# Designing a minibinder against a PssD/Cps14F glycosyltransferase

Our target was a PssD/Cps14F family polysaccharide biosynthesis glycosyltransferase from Lactobacillales.

Target sequence, possibly a single domain: MKKKSVKICMVSSSGGHLKELNELRMISEKYDTFQITELDKFSNIRIGNRQYYVRKIDRDEKYFFFNFLLIFIKTMVCFFRERPNIILTTGALVAYPACVIGKLMGAKVIFVESFARTKKLSLTGKLVYKFVDLFIVQWPTLSEKHPKAKYYGGLF

Starting binder: MTLAEHILFFLEFDDLEIGIDIFDAAAARYGPNDPRTEAEAERLLAEYRRRHPERYRRRRRRR

Predicted starting complex, target first:
């Protein structure tokens, strides 16, 4: 039986990050869950009861900081409406606003570093490492290098 | 246990730290991949549920 007060935000960038998030979709079968991900015309991976979309973002684009702020604002609006207790993310840039806003609102934050990161943390991982409640890596070498990181196997 | 199963286990507790500590203690005793680790973690979860019944089920059969 589900705990009635648990609401989970499952959030990721598109592409490989979203495929990784989808490997966790059984969590949405047990708990009330909403998804935040990048709008992508070629992907229809839908997780949980409700889906919210943010603009696709690239670190190299011309108006990166403005577009990133828009993602921050959209995420804040979603979290004010939904009030999640748990933030579960597989990265990347889209995850950072969710982690920060979720933590500030009293949610517990679970960050799963990408399967592709075998040797060093991603930029997003480095930025959230100090404040997330559970930092998971998918390679034992990363958990050996980073004391707060936990290894429980990989998604694949 | 898969990674997803670990996360599901941690979500059973009011505080993620409680679930993490319980699993890590069992894994320290038997190793992270031993069936006894999962069994011990589930036993401790059952004990936790017994101590906190108000958080897991409030449904009772009606007469």
């Amino acid at each position: 039986m589900k705990k009635k007060s648990v609401k989970i935000c499952m959030v990721s960038s598109s592409g490989g990050h979203l495929k990784e998030l989808n490997e966790l979709r059984m969590i949405s079968e047990k708990y009330d869950t909403f998804q935040i991900t990048e709008l992508d015309k070629f992907s229809n991976i839908r997780i949980g009861n409700r889906q919210y979309y943010v603009r696709k973002i690239d670190r190299d684009e011309k108006y990166f900081f403005f577009n990133f702020l828009l993602i921050f604002i959209k995420t804040m609006v979603c979290f004010f409406r939904e009030r999640p207790n748990i933030i579960l993310t597989t990265g990347a840039l889209v995850a950072y606003p969710a982690c920060v806003i979720g933590k500030l609102m009293g949610a517990k934050v679970i960050f799963v570093e990408s399967f592709a990161r075998t040797k060093k943390l991603s930029l997003t991982g480095k930025l959230v490492y100090k404040f997330v409640d559970l930092f998971i890596v998918q390679w034992p070498t990363l958990s050996e290098k980073h004391p707060k990181a936990k290894y429980y196997g990989g998604l694949f | 246990m898969t990674l997803a199963e670990h996360i599901l286990f941690f979500l059973e507790f009011d505080d993620l730290e409680i679930g993490i500590d319980i699993f890590d203690a069992a894994a320290a005793r038997y190793g992270p991949n031993d069936p006894r680790t999962e069994a011990e973690a589930e036993r401790l979860l059952a004990e936790y549920r017994r101590r906190h019944p108000e958080r897991y089920r409030r449904r009772r059969r009606r007469r």

Every structure and binding outcome here came from computation rather than experiment.

## 1. His6Val and Arg61Ala

We began with His6Val and Arg61Ala in the binder, and the design ranked better, becoming the running best. In helix 1, Val6 lay against target Tyr152, as histidine had, while loop position 61 had no lasting contact either way. The binder shifted, bringing its Asp24 into a hydrogen bond with Tyr152, its Pro32 against the same tyrosine, and its Leu8 against target Met26. Compact, nonpolar valine may have let it settle around the ring, though neither change was tested alone.

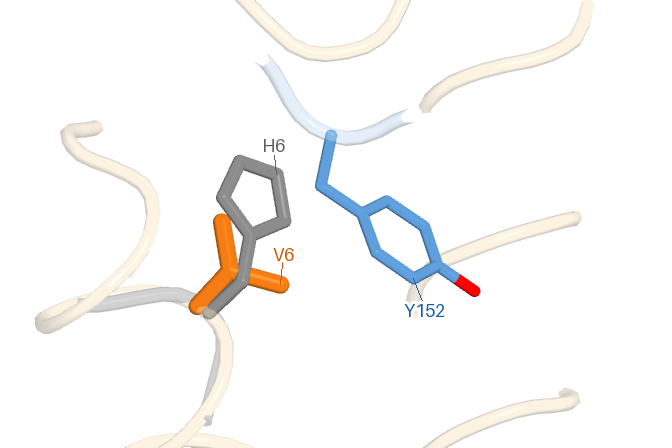
His6Val beside target Tyr152, with the old side chain gray, the new one orange and the target's residues blue. Here and below, any dashes link polar atoms that lie close in one sampled model; the text counts only contacts that most of the models share.

## 2. Phe13Pro and Ala25Arg

Adding Phe13Pro and Ala25Arg was predicted to improve binding, so both were carried forward. Neither loop position 13 nor position 25 in helix 2 held on to the target, before or after. Binder Leu3 left target Tyr152, and binder Glu17 approached the similarly charged target Asp133, so the contacts did not explain the gain. Perhaps proline stiffened the loop.

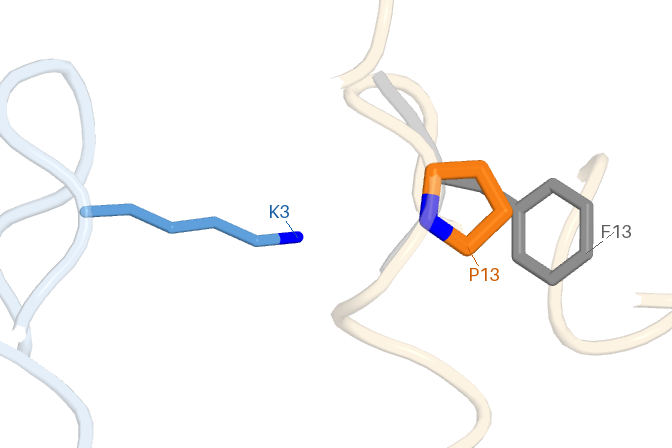
Phe13Pro, shown with target Lys3.

## 3. Val6Phe and Glu12Tyr

With Val6Phe and Glu12Tyr, both in helix 1, the design ranked far worse, and the running best stood. Val6 had rested on target Tyr152, while Glu12 had only grazed target Tyr31. The new binder could not be placed reliably, so crowding by the larger rings remained a guess.

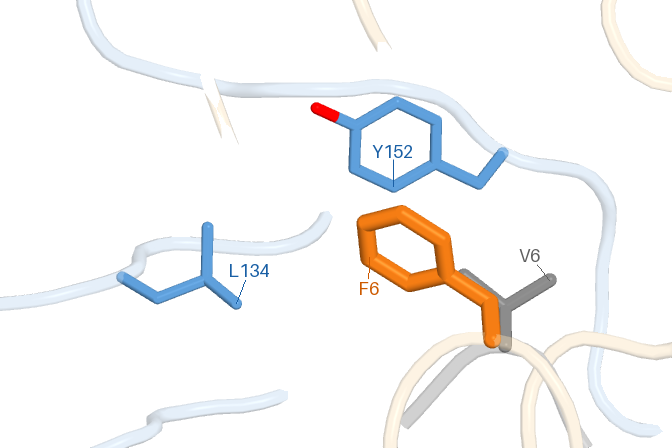
Val6Phe, shown with target Leu134 and Tyr152.

## 4. Leu8Tyr and Asn33Met

Leu8Tyr with Asn33Met left the ranking about the same, and neither was kept. In helix 1, Tyr8 retained leucine's contacts with target Met26, Ile27 and Lys30, but not Tyr31. In the binder's loop, Met33 traded asparagine's hydrogen bond to the backbone of target Tyr152 for contact with Gly153. Binder Leu3 gained a backbone hydrogen bond with target Gly154, so gains and losses may have cancelled.

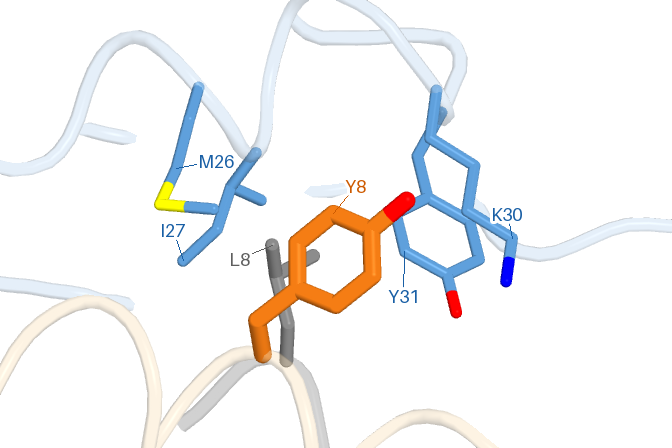
Leu8Tyr among target Met26, Ile27, Lys30 and Tyr31.

## 5. Val6Ala and Asp24Ser

Next came Val6Ala and Asp24Ser, which were predicted to impair binding greatly and were dropped. Ala6 still touched target Tyr152. In helix 2, however, Ser24 lost aspartate's salt bridge to target Lys150 and its hydrogen bond to Tyr152. Short, neutral serine probably could not replace that carboxylate, although the smaller side chain at position 6 may have contributed.

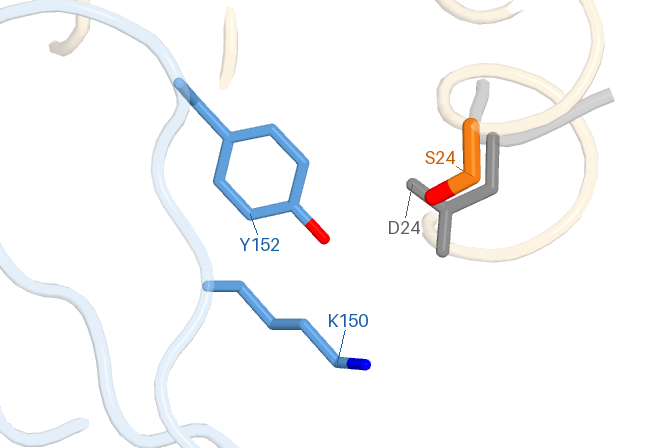
Asp24Ser, shown with target Lys150 and Tyr152.

## 6. Leu8Arg and Leu11Ala

The design carrying Leu8Arg and Leu11Ala ranked far worse than the running best. From helix 1, Leu8 had covered target Met26, Ile27, Lys30 and Tyr31, and Leu11 had met Tyr31 and Ile86. No dependable model of the new complex emerged. Adding charge and removing nonpolar bulk plausibly suited this largely hydrophobic patch poorly.

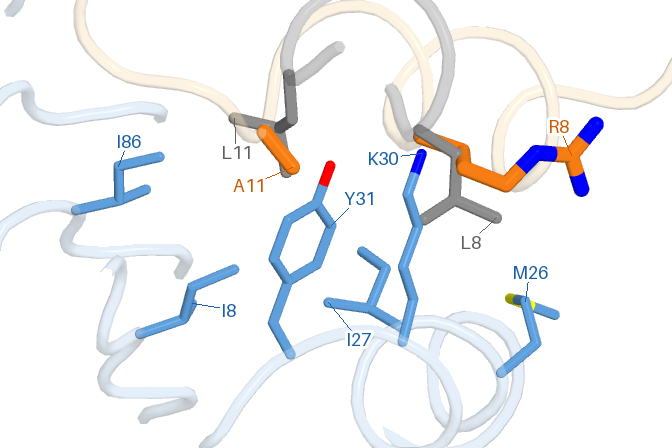
Leu11Ala and Leu8Arg, with target residues including Ile27, Lys30, Tyr31 and Ile86.

## 7. Leu3Met and Ile20Tyr

Together, Leu3Met and Ile20Tyr were predicted to impair binding severely, and both were discarded. Early in helix 1, Met3 kept leucine's contacts with target Ile136, Gly154 and Leu155 and added Val112 and Gln138. In helix 2, Tyr20 stayed on target Leu134. Yet binder Pro32 and Asn33 let go of target Tyr152, suggesting that extra bulk disturbed the fit elsewhere.

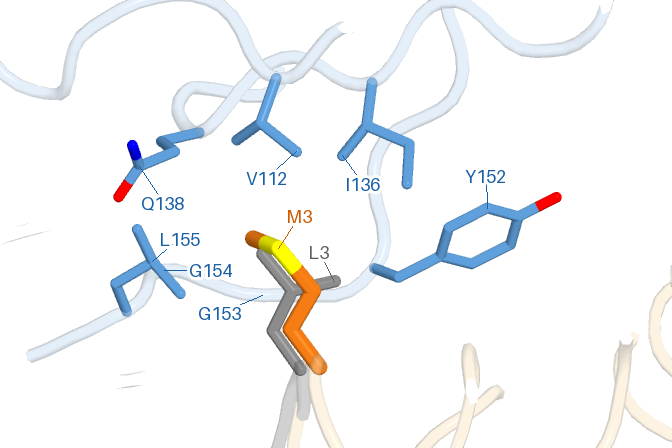
Leu3Met, with target residues including Val112, Ile136, Gln138 and Leu155.

## 8. Ile7Leu and Phe23Ile

Ile7Leu and Phe23Ile gave a design that ranked far worse, leaving the running best in place. In helix 1, Leu7 kept target Ile136 but exchanged Ile27 for Leu24 and Ile110. In helix 2, Ile23 still met target Tyr152, though without an aromatic ring, and binder Asn33 lost its hydrogen bond there. Both changes preserved hydrophobicity, so shape probably mattered.

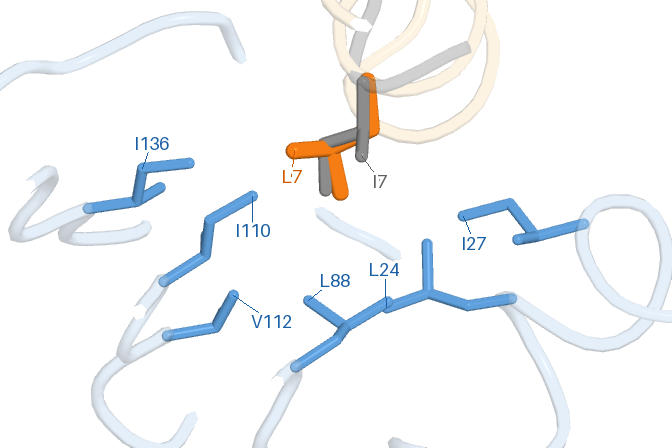
Ile7Leu, with target residues including Leu24, Ile27, Ile110 and Ile136.

## 9. Glu12Asp and Phe23Ile

Pairing Glu12Asp with Phe23Ile was predicted to impair binding sharply, and the pair was set aside. Where Glu12 had brushed target Tyr31, Asp12 formed a salt bridge with target Lys3, while Ile23 stayed against Tyr152. The binder moved, pulling its Ile7 off target Ile27 and its Leu8 off Met26 and Lys30. The new charge pair apparently could not offset the lost ring or altered packing.

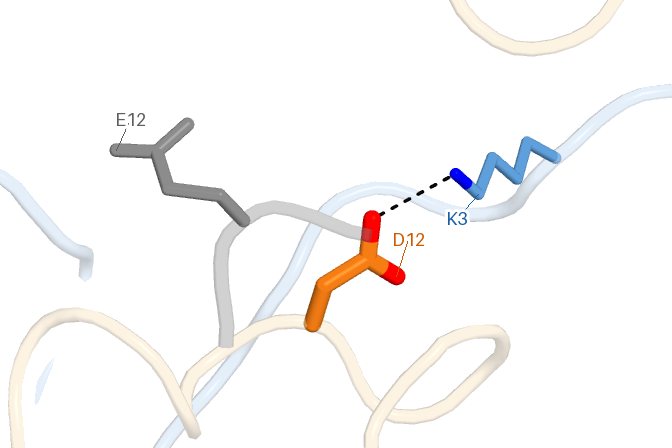
Glu12Asp near target Lys3, with the old binder laid onto the new pose.

## 10. Ile7Gly and Phe10Glu

After Ile7Gly and Phe10Glu, the design ranked far worse and went no further. In helix 1, Ile7 had sat against target Ile27 and Ile136, and Phe10 against Leu134 and Tyr152. The new binder's position was uncertain. Glycine removes packing and can loosen a helix, while glutamate is costly to bury, so either could have been responsible.

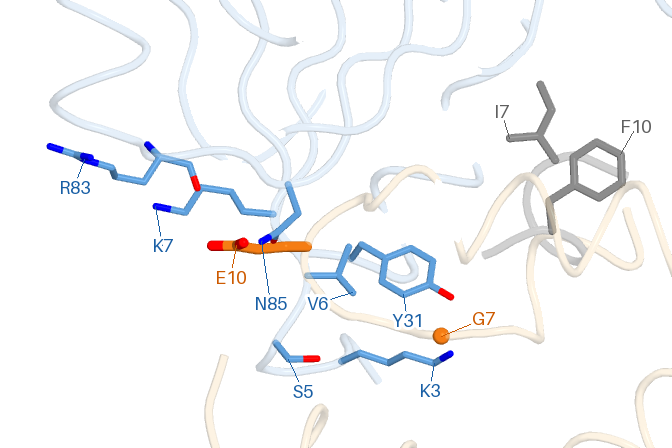
Ile7Gly and Phe10Glu laid onto the earlier design's pose, with target residues including Lys3, Tyr31 and Arg83.

## 11. Leu11Ala and Tyr56Glu

Leu11Ala and Tyr56Glu were predicted to impair binding greatly, so neither was retained. Ala11 still touched target Tyr31 but no longer reached Ile86. In helix 4, Glu56 lost only tyrosine's faint contact with target Lys3. Shortening Leu11 seemed the likelier cause, and a new salt bridge from binder Glu12 to target Lys30 did not rescue the design.

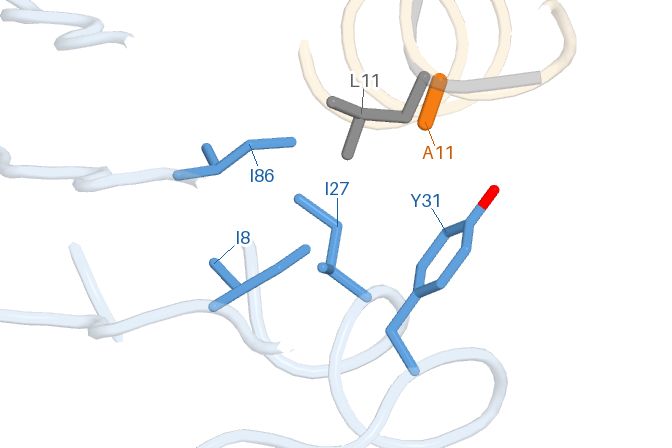
Leu11Ala among target Ile8, Ile27, Tyr31 and Ile86.

## 12. Glu5Gln and Leu11Thr

With Glu5Gln and Leu11Thr, the design ranked worse and was not adopted. In helix 1, Gln5 leaned on target Met26, as glutamate had. Thr11 hydrogen-bonded to target Tyr31 but lost Ile86. That bonding may explain why the drop was milder than with alanine, although the accompanying changes differed.

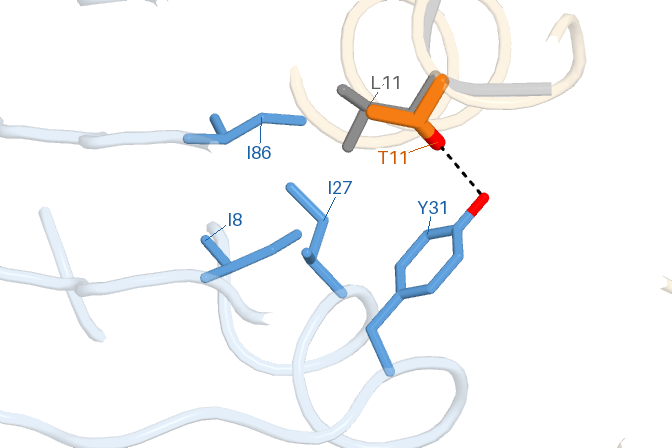
Leu11Thr among target Ile8, Ile27, Tyr31 and Ile86.

## 13. Glu12Ala and Phe23Met

The combination of Glu12Ala and Phe23Met ranked far worse than the running best. Position 12 still just skimmed target Tyr31. Met23 remained on target Tyr152, but binder Pro32 and Asn33 lost their hold on that residue. Flexible methionine, like branched isoleucine, may have been a poor substitute for a flat ring.

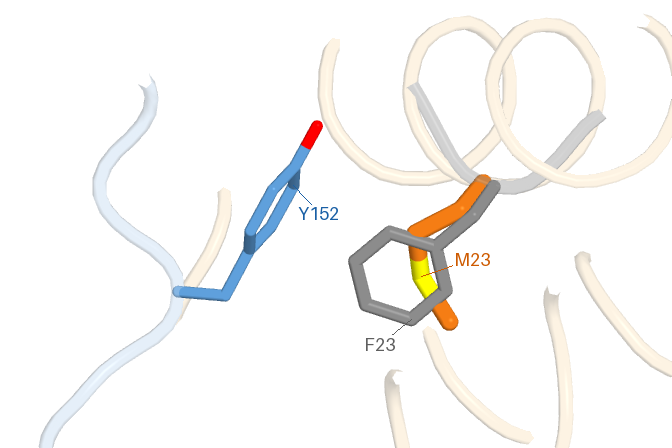
Phe23Met beside target Tyr152.

## 14. Ile7Leu and Leu8Arg

Introducing Ile7Leu with Leu8Arg was predicted to impair binding severely, and the running best held. Leu7 kept target Ile136 but moved from Ile27 to Leu24. Arg8 retained only target Met26, giving up Ile27, Lys30 and Tyr31. Farther away, binder Asp24 lost its salt bridge to target Lys150, so a poorer fit along helix 1 may have spread to helix 2.

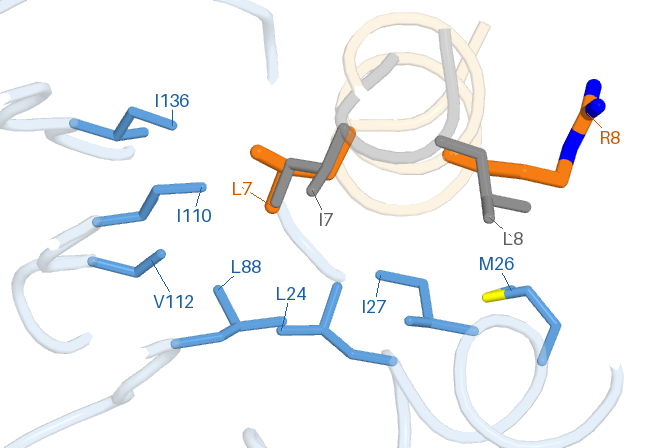
Ile7Leu and Leu8Arg, with target residues including Leu24, Met26, Ile27 and Ile136.

## 15. Leu3Trp and Glu12Met

Leu3Trp and Glu12Met produced a design that ranked far worse and was dropped. Trp3 added target Leu24, Val112 and Gln138 but lost Leu155, while Met12 lost glutamate's glancing contact with target Tyr31. As in the design with Met3, binder Asn33 lost its hydrogen bond to target Tyr152. A larger residue at position 3 may have wedged the surfaces apart.

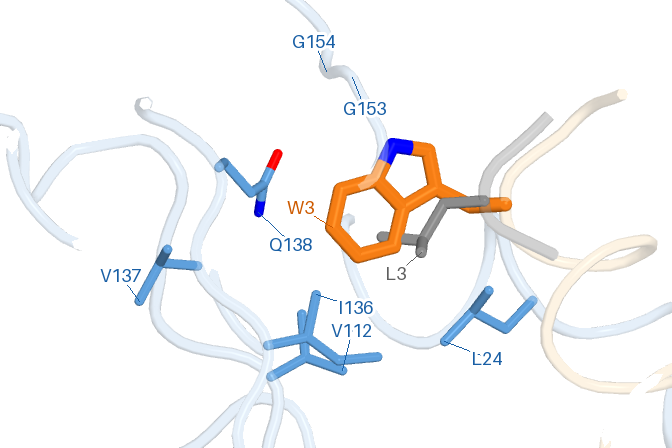
Leu3Trp, with target residues including Leu24, Val112, Ile136 and Gln138.

## 16. Pro13Val and Glu17Leu

Pro13Val and Glu17Leu left predicted binding essentially unchanged and were not carried forward. Loop position 13 still made no lasting contact. In helix 2, Glu17 had formed a salt bridge with target Lys108 while sitting near the negative Asp133, and Leu17 only grazed both. Removing an attraction and a repulsion together may have evened out.

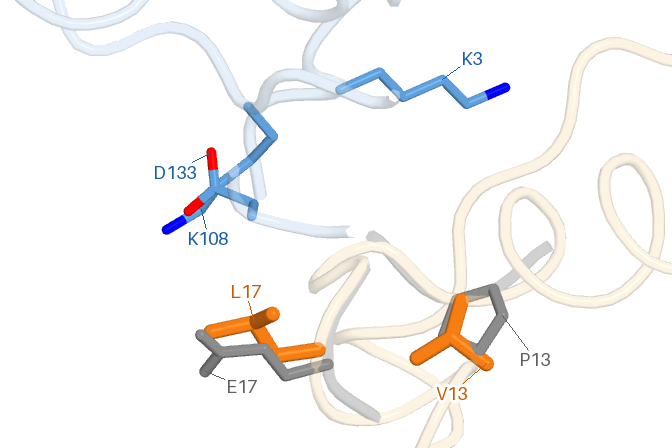
Glu17Leu and Pro13Val, shown with target Lys3, Lys108 and Asp133.

## The overall best and what the predictions favored

Design 2 was the overall best. It carried His6Val, Phe13Pro, Ala25Arg and Arg61Ala, ranked far better than the start, and had a confidently predicted interface.

Final binder: MTLAEVILFFLEPDDLEIGIDIFDRAAARYGPNDPRTEAEAERLLAEYRRRHPERYRRRRARR

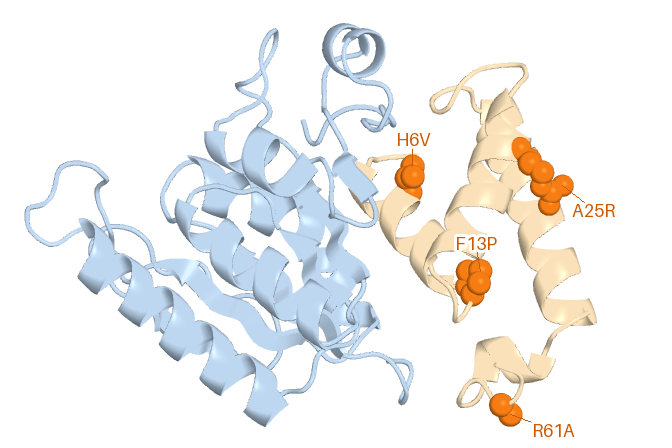
The final complex, with the target pale blue, the binder pale orange and side chains that differ from the start as orange spheres.

So what did this target want? Because changes came in pairs, each preference was an inference. Along binder helix 1, the predictions favored a closely fitted hydrophobic face: Leu3 against target Ile136 and Leu155, Ile7 against Ile27 and Ile136, Phe10 against Leu134 and Tyr152, and Leu11 reaching Ile86. Position 8 accepted leucine or tyrosine. From helix 2, Leu16 and Ile20 extended that face onto target Ile110 and Leu134.

Around target Tyr152, the predictions favored a binder with compact Val6, aromatic Phe23 and acidic Asp24, which also paired with target Lys150. Binder positions 13, 17 and 33 appeared more forgiving. The predictions argued against extra bulk at 3, 6 or 20, replacing isoleucine at 7, charge at 8 or 10, shorter side chains at 11 or 24, and removing the ring at 23.